The starting design is a nanobody modelled against a putative gamma-glutamylcyclotransferase from Sordariomycetes, with all three CDRs touching the target.

Target: MAASSQPRPLFVYGTLRALPLLAWALTGDATKISTVEAFVHPAKVSGYARYTVNYRDYPAVIKKDDHEVDGFILLLETKSQRKKLDDFEGDLYTPTAILATLDDGTTMEADIYLWGGDFEALSTEPWELDTFIKERLEDWLDLFEGMELVGESDTE

Starting nanobody: QVQLQESGGGLVQPGGSLRLSCAASGSLSNFLVVGWYRQVPGKERELVATISRAGFTKFADSARGRFTISRGNAKNTVYLQMNNLKPEDTAVYYCWSVDGTSDLEETWGQGTQVTVSS

Structure prediction before any mutation:
Amino acid sequence: MAASSQPRPLFVYGTLRALPLLAWALTGDATKISTVEAFVHPAKVSGYARYTVNYRDYPAVIKKDDHEVDGFILLLETKSQRKKLDDFEGDLYTPTAILATLDDGTTMEADIYLWGGDFEALSTEPWELDTFIKERLEDWLDLFEGMELVGESDTE
Amino acid sequence: QVQLQESGGGLVQPGGSLRLSCAASGSLSNFLVVGWYRQVPGKERELVATISRAGFTKFADSARGRFTISRGNAKNTVYLQMNNLKPEDTAVYYCWSVDGTSDLEETWGQGTQVTVSS
Repeated sequence: MAASSQPRPLFVYGTLRALPLLAWALTGDATKISTVEAFVHPAKVSGYARYTVNYRDYPAVIKKDDHEVDGFILLLETKSQRKKLDDFEGDLYTPTAILATLDDGTTMEADIYLWGGDFEALSTEPWELDTFIKERLEDWLDLFEGMELVGESDTE
Repeated sequence: QVQLQESGGGLVQPGGSLRLSCAASGSLSNFLVVGWYRQVPGKERELVATISRAGFTKFADSARGRFTISRGNAKNTVYLQMNNLKPEDTAVYYCWSVDGTSDLEETWGQGTQVTVSS
């Protein structure tokens, strides 16, 4: 019996918490919210802090004692789905192993997108998901409107 | 600020092919979308093709099936392969990119002329 090809659980704390954007990033269709909600499990990670990246719509997380970050654990089904999210986040982030705590108090090993860029690019201001959704999400979705992924398989 | 420089334009006969290149002064991996627009004098710039970091693409109807877009291995180059060129493809072609600034700031190249004529 072949071992599961499922990727490691992934903790998301920033723009991918906006479900239409998550749906687009995984499927190319921002309206497939119900599809991606099946992957989503609220969680928290201790020992890290989320900050605004100066002049950007997205946040960054760095190691920070006595801090906690709220977000989602994504239980993805395929490595292709994981690769799409890694590509969406880009080279400024390094997937890094952490221990997340779910709402029921259980823990799970997962990866977090740790900031790999210049620390001077970070502000000490908190990044707020609701502000992103209200003020920026529509522009991001308009940018991606009509894009398709030809020939891609999600079975990997 | 990253700068974009196009190359590969020129004169070609109808039915011919050209490959445009766009080189960035830094990594394009920091941009959300990269692609190509074109402009005929007196008209607005129009989308030709775009590609996201994850490989999602979009093409104008006039380009679909004839053009392909790809990113280079060095992550600082994007290519537009144009096949079966027609006189109506004559335009200045601009490399274009968008990053994740608070207003989704656009960056434009200086353009390269493509002329399809016998």

Numbering is sequential along each chain. Binder L32, V33, W96 and V98 cover a hydrophobic patch formed by target W140, L143, F144 and M147. CDR2 pairs its backbone with target E148, and CDR3 does the same with target D57. All structures and binding effects here are computed, not measured. Each step mutates the reference, the best design so far.

## Step 1: I51F

Binder I51, in CDR2, only grazes target M147. With I51F, predicted binding is greatly reduced. The phenylalanine finds no lasting contact, and binder R53 leaves target G90. The larger ring may disturb the shape of CDR2.

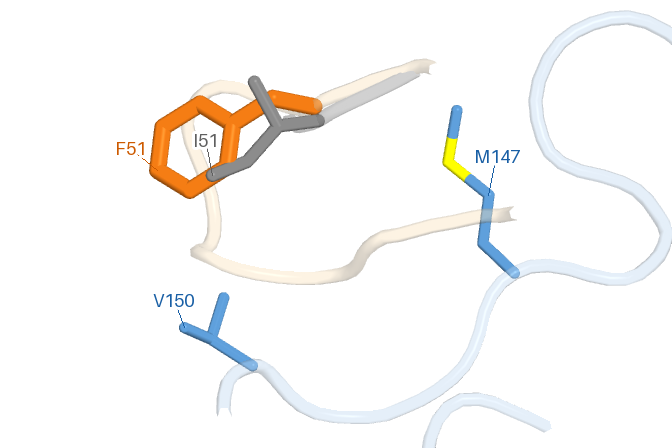
I51F near target M147 and V150, with the old side chain gray, the new one orange and target residues blue. Only one of the repeated predictions is pictured each time, with dashes for its possible hydrogen bonds; some don't hold up in repeat predictions, and the text doesn't count them.

## Step 2: R53N, A54W

In CDR2, R53 hydrogen-bonds to the backbone of target D87 and F88, while A54 lightly touches target K84, D87 and L149. The calculation strongly disfavors the pair. No reliable pose emerges, so lost hydrogen bonds and crowding by tryptophan are only possible explanations.

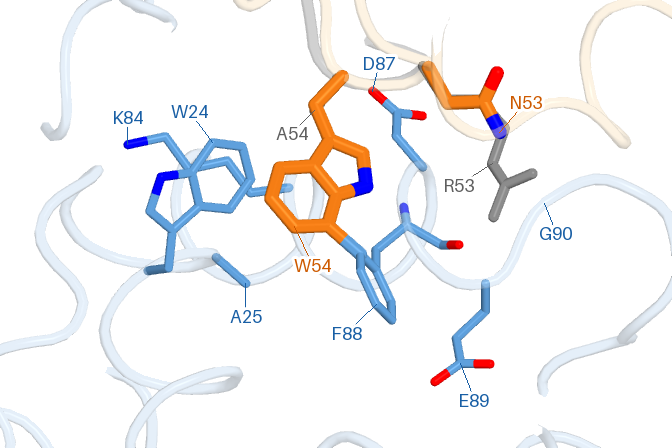
R53N and A54W near target W24, K84, D87 and F88.

## Step 3: K58V, L104Y

CDR2's K58 hydrogen-bonds to the backbone of target E145 and lies against G146 and M147. CDR3's L104 rests on target D139 and W140. The variant is expected to be a much weaker binder and cannot be placed confidently. Valine cannot supply lysine's side-chain hydrogen bond, though either mutation could be responsible.

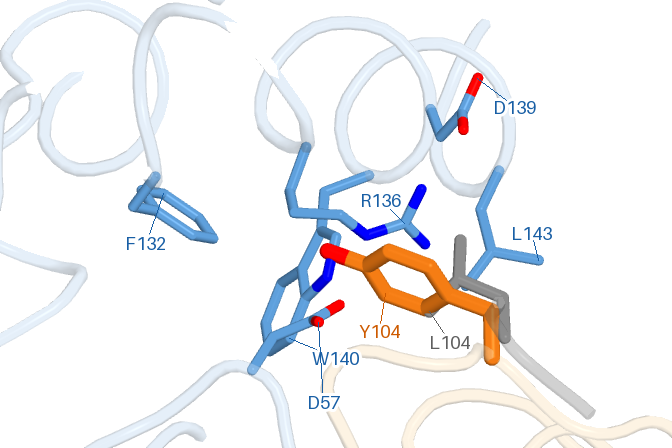
L104Y laid onto the earlier pose, near target D139, W140 and L143.

## Step 4: S52A, T57V, D103P

In CDR2, S52 contacts target M147 and T57 pairs backbones with target E148. CDR3's D103 skims target R136. Predicted binding is improved, and this design becomes the reference.

Binder A52 now also reaches target W24 and F144, V57 keeps the pairing and adds target V150, and P103 stays peripheral. Nearby contacts shift too: binder N30 gains a hydrogen bond to the backbone of target D91. Removing two hydroxyls plausibly suits this nonpolar surface, but no single mutation can be credited.

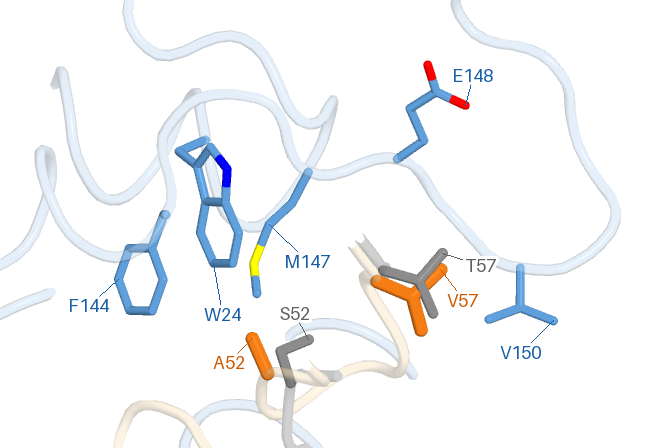
S52A and T57V with target W24, F144, M147, E148 and V150.

## Step 5: S27G, R53L, V57S

CDR1's S27 has no steady contact, binder R53 lies against target D87 and F88, and binder V57 against target V150. Predicted binding is essentially unchanged, so the reference stays. Leucine still touches target F88, without the hydrogen bond, and serine keeps the backbone pairing while losing target V150. Neither lost contact seems essential.

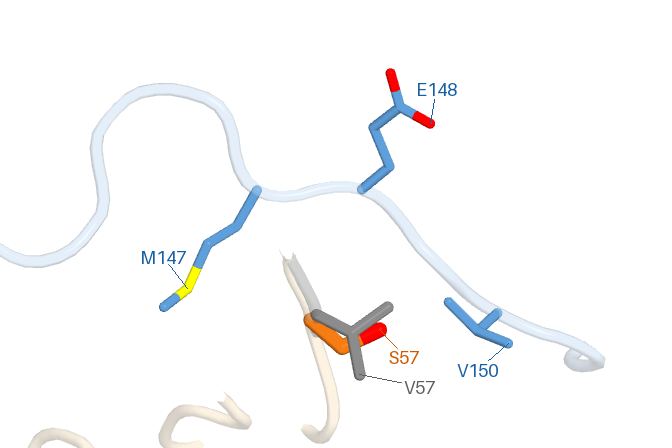
V57S beside target M147, E148 and V150.

## Step 6: R53K, V98T, T101D

Binder R53 hydrogen-bonds to the backbone of target F88. In CDR3, V98 touches target L143 and T101 touches target R56. Together the mutations are predicted to diminish binding.

Lysine and threonine keep those partners, but aspartate makes little contact, and binder D99 loses its salt bridge to target R56. That loss, or a hydroxyl beside the hydrophobic patch, may be the cost.

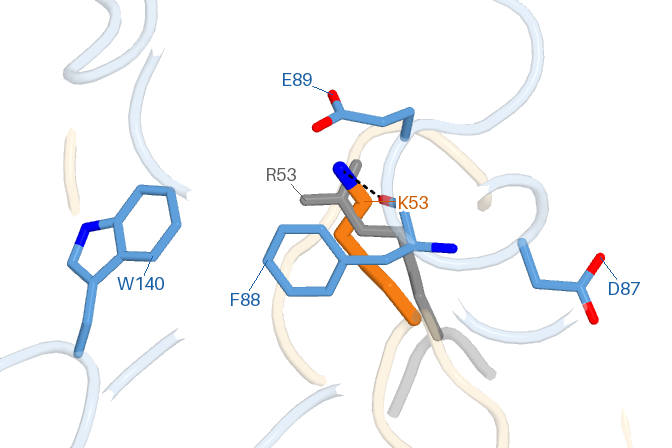
R53K near target D87, F88 and E89.

## Step 7: F56V, K58Y, G100Y

CDR2's F56 nestles among target W24, T27, G28 and M147 to L149. Binder K58 and G100 hydrogen-bond to the target backbone at E145 and D57, respectively. Predicted binding falls sharply, leaving no dependable pose. Valine probably cannot cover the ring's broad footprint, and either tyrosine may add crowding.

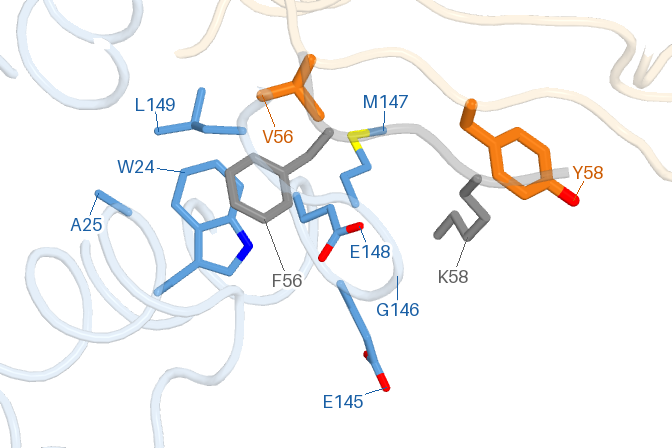
F56V and K58Y with target W24, E145, M147 and L149.

## Step 8: T50V, F56R, S102Y

CDR2's T50 brushes target M147, and binder F56 spans target W24 and L149. CDR3's S102 hydrogen-bonds to target Y55 and D57. The calculation shows no real preference, and the reference is kept.

Valine settles against target M147, and tyrosine against target R136. The arginine retains most of the ring's contacts and hydrogen-bonds to the backbone of target W24, A25 and L26, although it lies near the like charge of target K84. Gains and losses may cancel.

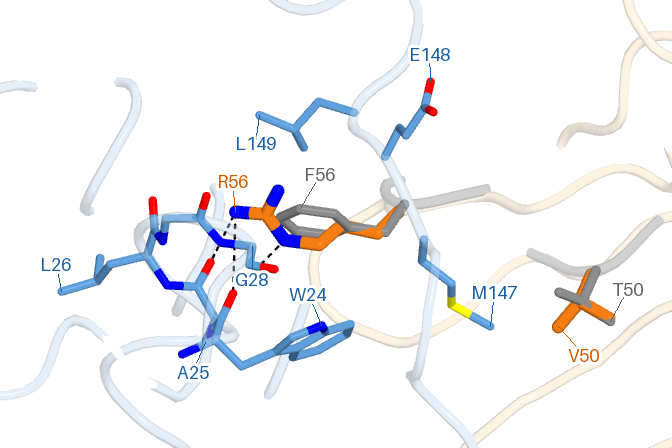
F56R and T50V with target W24, A25, L26 and M147.

## Step 9: S29D, N30Q, A54W

CDR1's S29 and N30 both hydrogen-bond to target D91, and binder A54 contacts target K84. This variant is expected to be a weaker binder.

Both hydrogen bonds disappear, and the new aspartate faces target D91, probably repelling it. Tryptophan reaches target W24, D87, F88 and F144, but binder A52 loses two of those same partners, suggesting competition for space.

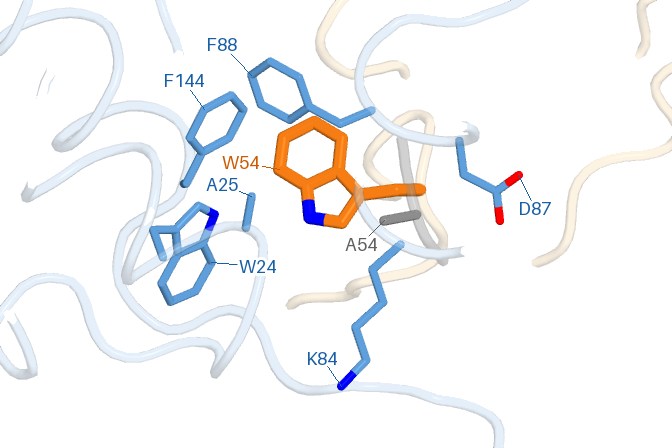
A54W among target W24, D87, F88 and F144.

## Step 10: L32R, F56L

CDR1's L32 sits on target W140, L143 and F144, while binder F56 covers the site around target W24. The pair is heavily disfavored by the calculation. Arginine makes no stable contact, and leucine lets go of target T27 and G28. A charge likely suits the hydrophobic patch poorly, though reduced packing in CDR2 may contribute.

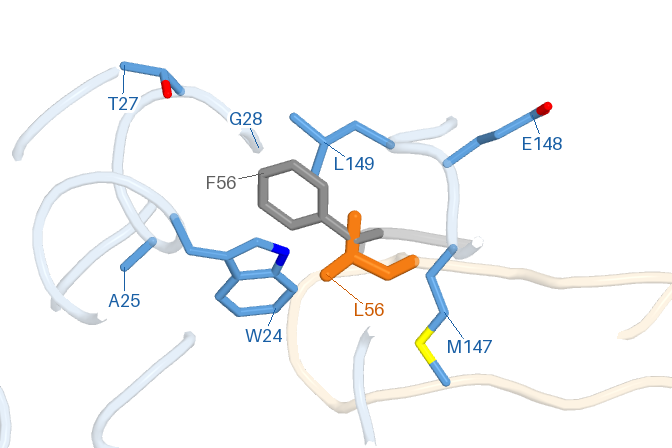
F56L with target W24, T27, G28 and M147.

## Step 11: F56V, V57T, D99V

Binder F56 and V57 lie along target M147 to V150, and CDR3's D99 forms a salt bridge with target R56. Predicted binding is severely reduced, and the pose becomes uncertain. Giving up both the ring and the charge pair could loosen two loops at once.

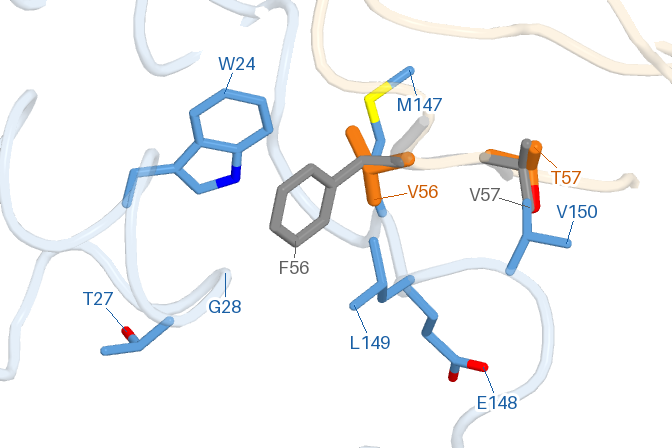
F56V and V57T laid onto the earlier pose, near target W24, E148 and V150.

## Step 12: T50W, G55S, P103A

All three binder residues make only glancing contact: T50 with target M147, G55 with target E148 to V150, and P103 with target R136. The mutations are predicted to diminish binding greatly.

Tryptophan meets target L143 and M147, serine pairs backbones with target V150, and alanine stays peripheral. Binder N30, A54 and F56 each lose a contact, hinting at displacement, but the contacts do not readily explain so large a drop.

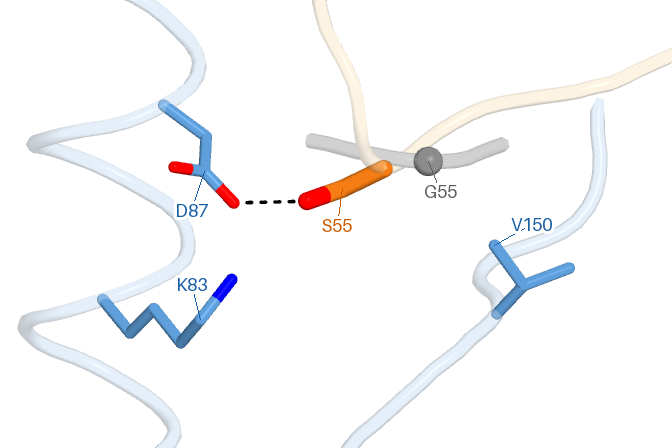
G55S near target K83, D87 and V150.

## Step 13: G100A

CDR3's G100 pairs its backbone with target D57. Adding a methyl group is predicted to boost binding, and G100A joins the reference. Alanine preserves the hydrogen bond and now touches target Y58 and W140. As the only mutation it earns the credit, probably by filling a small gap beside these aromatic rings.

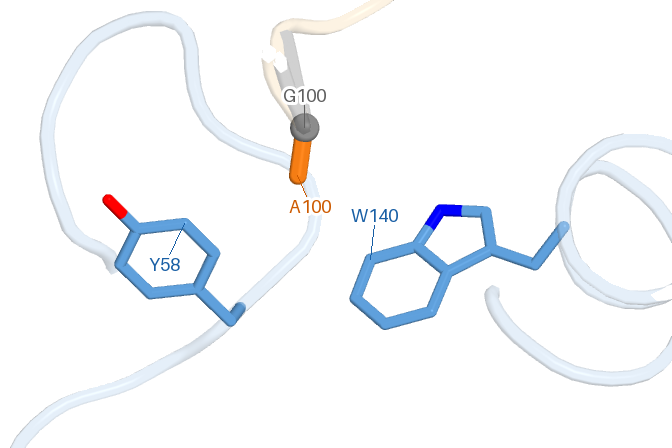
G100A with target Y58 and W140.

## Step 14: R53D, K58T

Binder R53 and K58 donate hydrogen bonds to the target backbone at F88 and E145. The result is expected to be a far weaker binder, with no trustworthy pose. Removing two positive charges and adding a negative one probably suits the nearby acidic target residues badly.

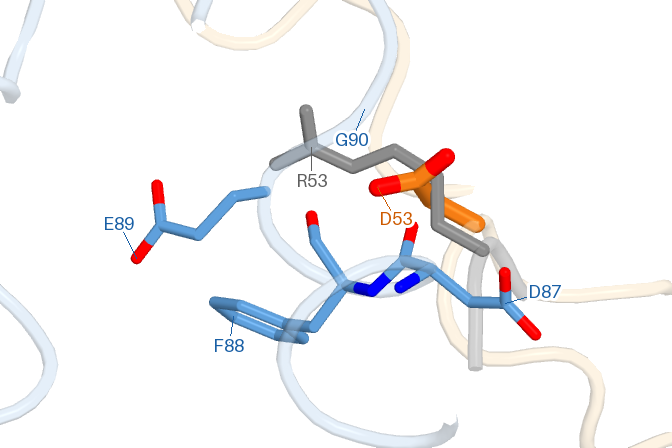
R53D laid onto the earlier pose, beside target D87, F88 and E89.

## Step 15: T101A

CDR3's T101 leans on target R56. Predicted binding stays about the same, and the reference keeps threonine. Alanine only brushes target Y55 to D57 and R136, so threonine's packing appears to contribute little.

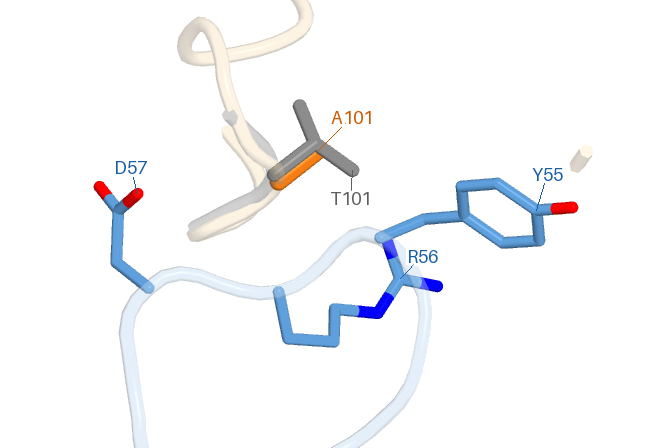
T101A near target Y55, R56 and D57.

## Step 16: A54Q, S102Q

In the current reference, binder A54 is in faint contact with target A25, K84, F88 and their neighbors. Binder S102 hydrogen-bonds to target Y55, R56 and D57. The calculation favors the pair, and both are kept.

Binder Q54 fits against target W24, K84 and F88 and hydrogen-bonds to the backbone of target A25. Binder Q102 keeps serine's three partners and adds packing against target R56 and D57. Glutamine's reach and flexibility may help at either site.

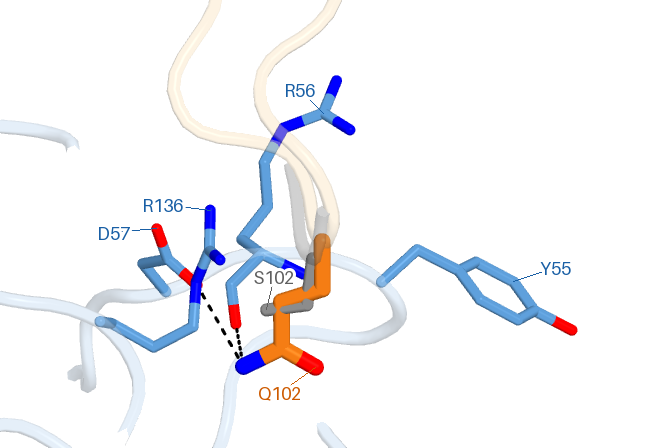
S102Q with target Y55, R56, D57 and R136.

## The resulting design

The best design comes from step 16. It carries S52A, A54Q, T57V, G100A, S102Q and D103P, and is expected to be a much stronger binder than the start, with a confidently modelled interface.

Final nanobody: QVQLQESGGGLVQPGGSLRLSCAASGSLSNFLVVGWYRQVPGKERELVATIARQGFVKFADSARGRFTISRGNAKNTVYLQMNNLKPEDTAVYYCWSVDATQPLEETWGQGTQVTVSS

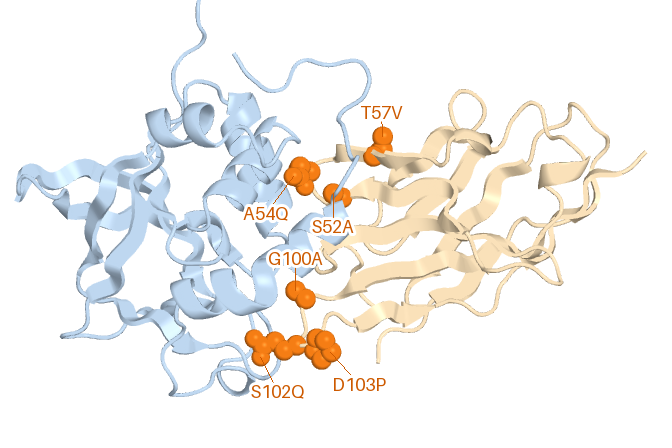
The final complex, with the target pale blue, the binder pale orange and mutated side chains as orange spheres.

## What this target wants

The predictions favor nonpolar binder residues at 32, 33, 96, 98 and 104 over the patch of target W140, L143, F144 and M147. Alanine suits its edges, clearly at binder position 100 and possibly at 52. Binder position 56 appears to need a large side chain reaching target W24, with arginine tolerated in one combination.

Around this core, favored designs keep backbone pairing from binder 57 and 100 to target E148 and D57. They also keep binder S29 facing target D91, binder K58 bonded to target E145, and binder D99 paired with target R56, with glutamines at binder 54 and 102.

The predictions disfavor aromatic bulk at binder 50, 51 and 54, charge at 32, shorter side chains at 56, replacement of K58, and acids at 29 or 53. Except for I51F, these cautions rest on combined mutations and remain tentative.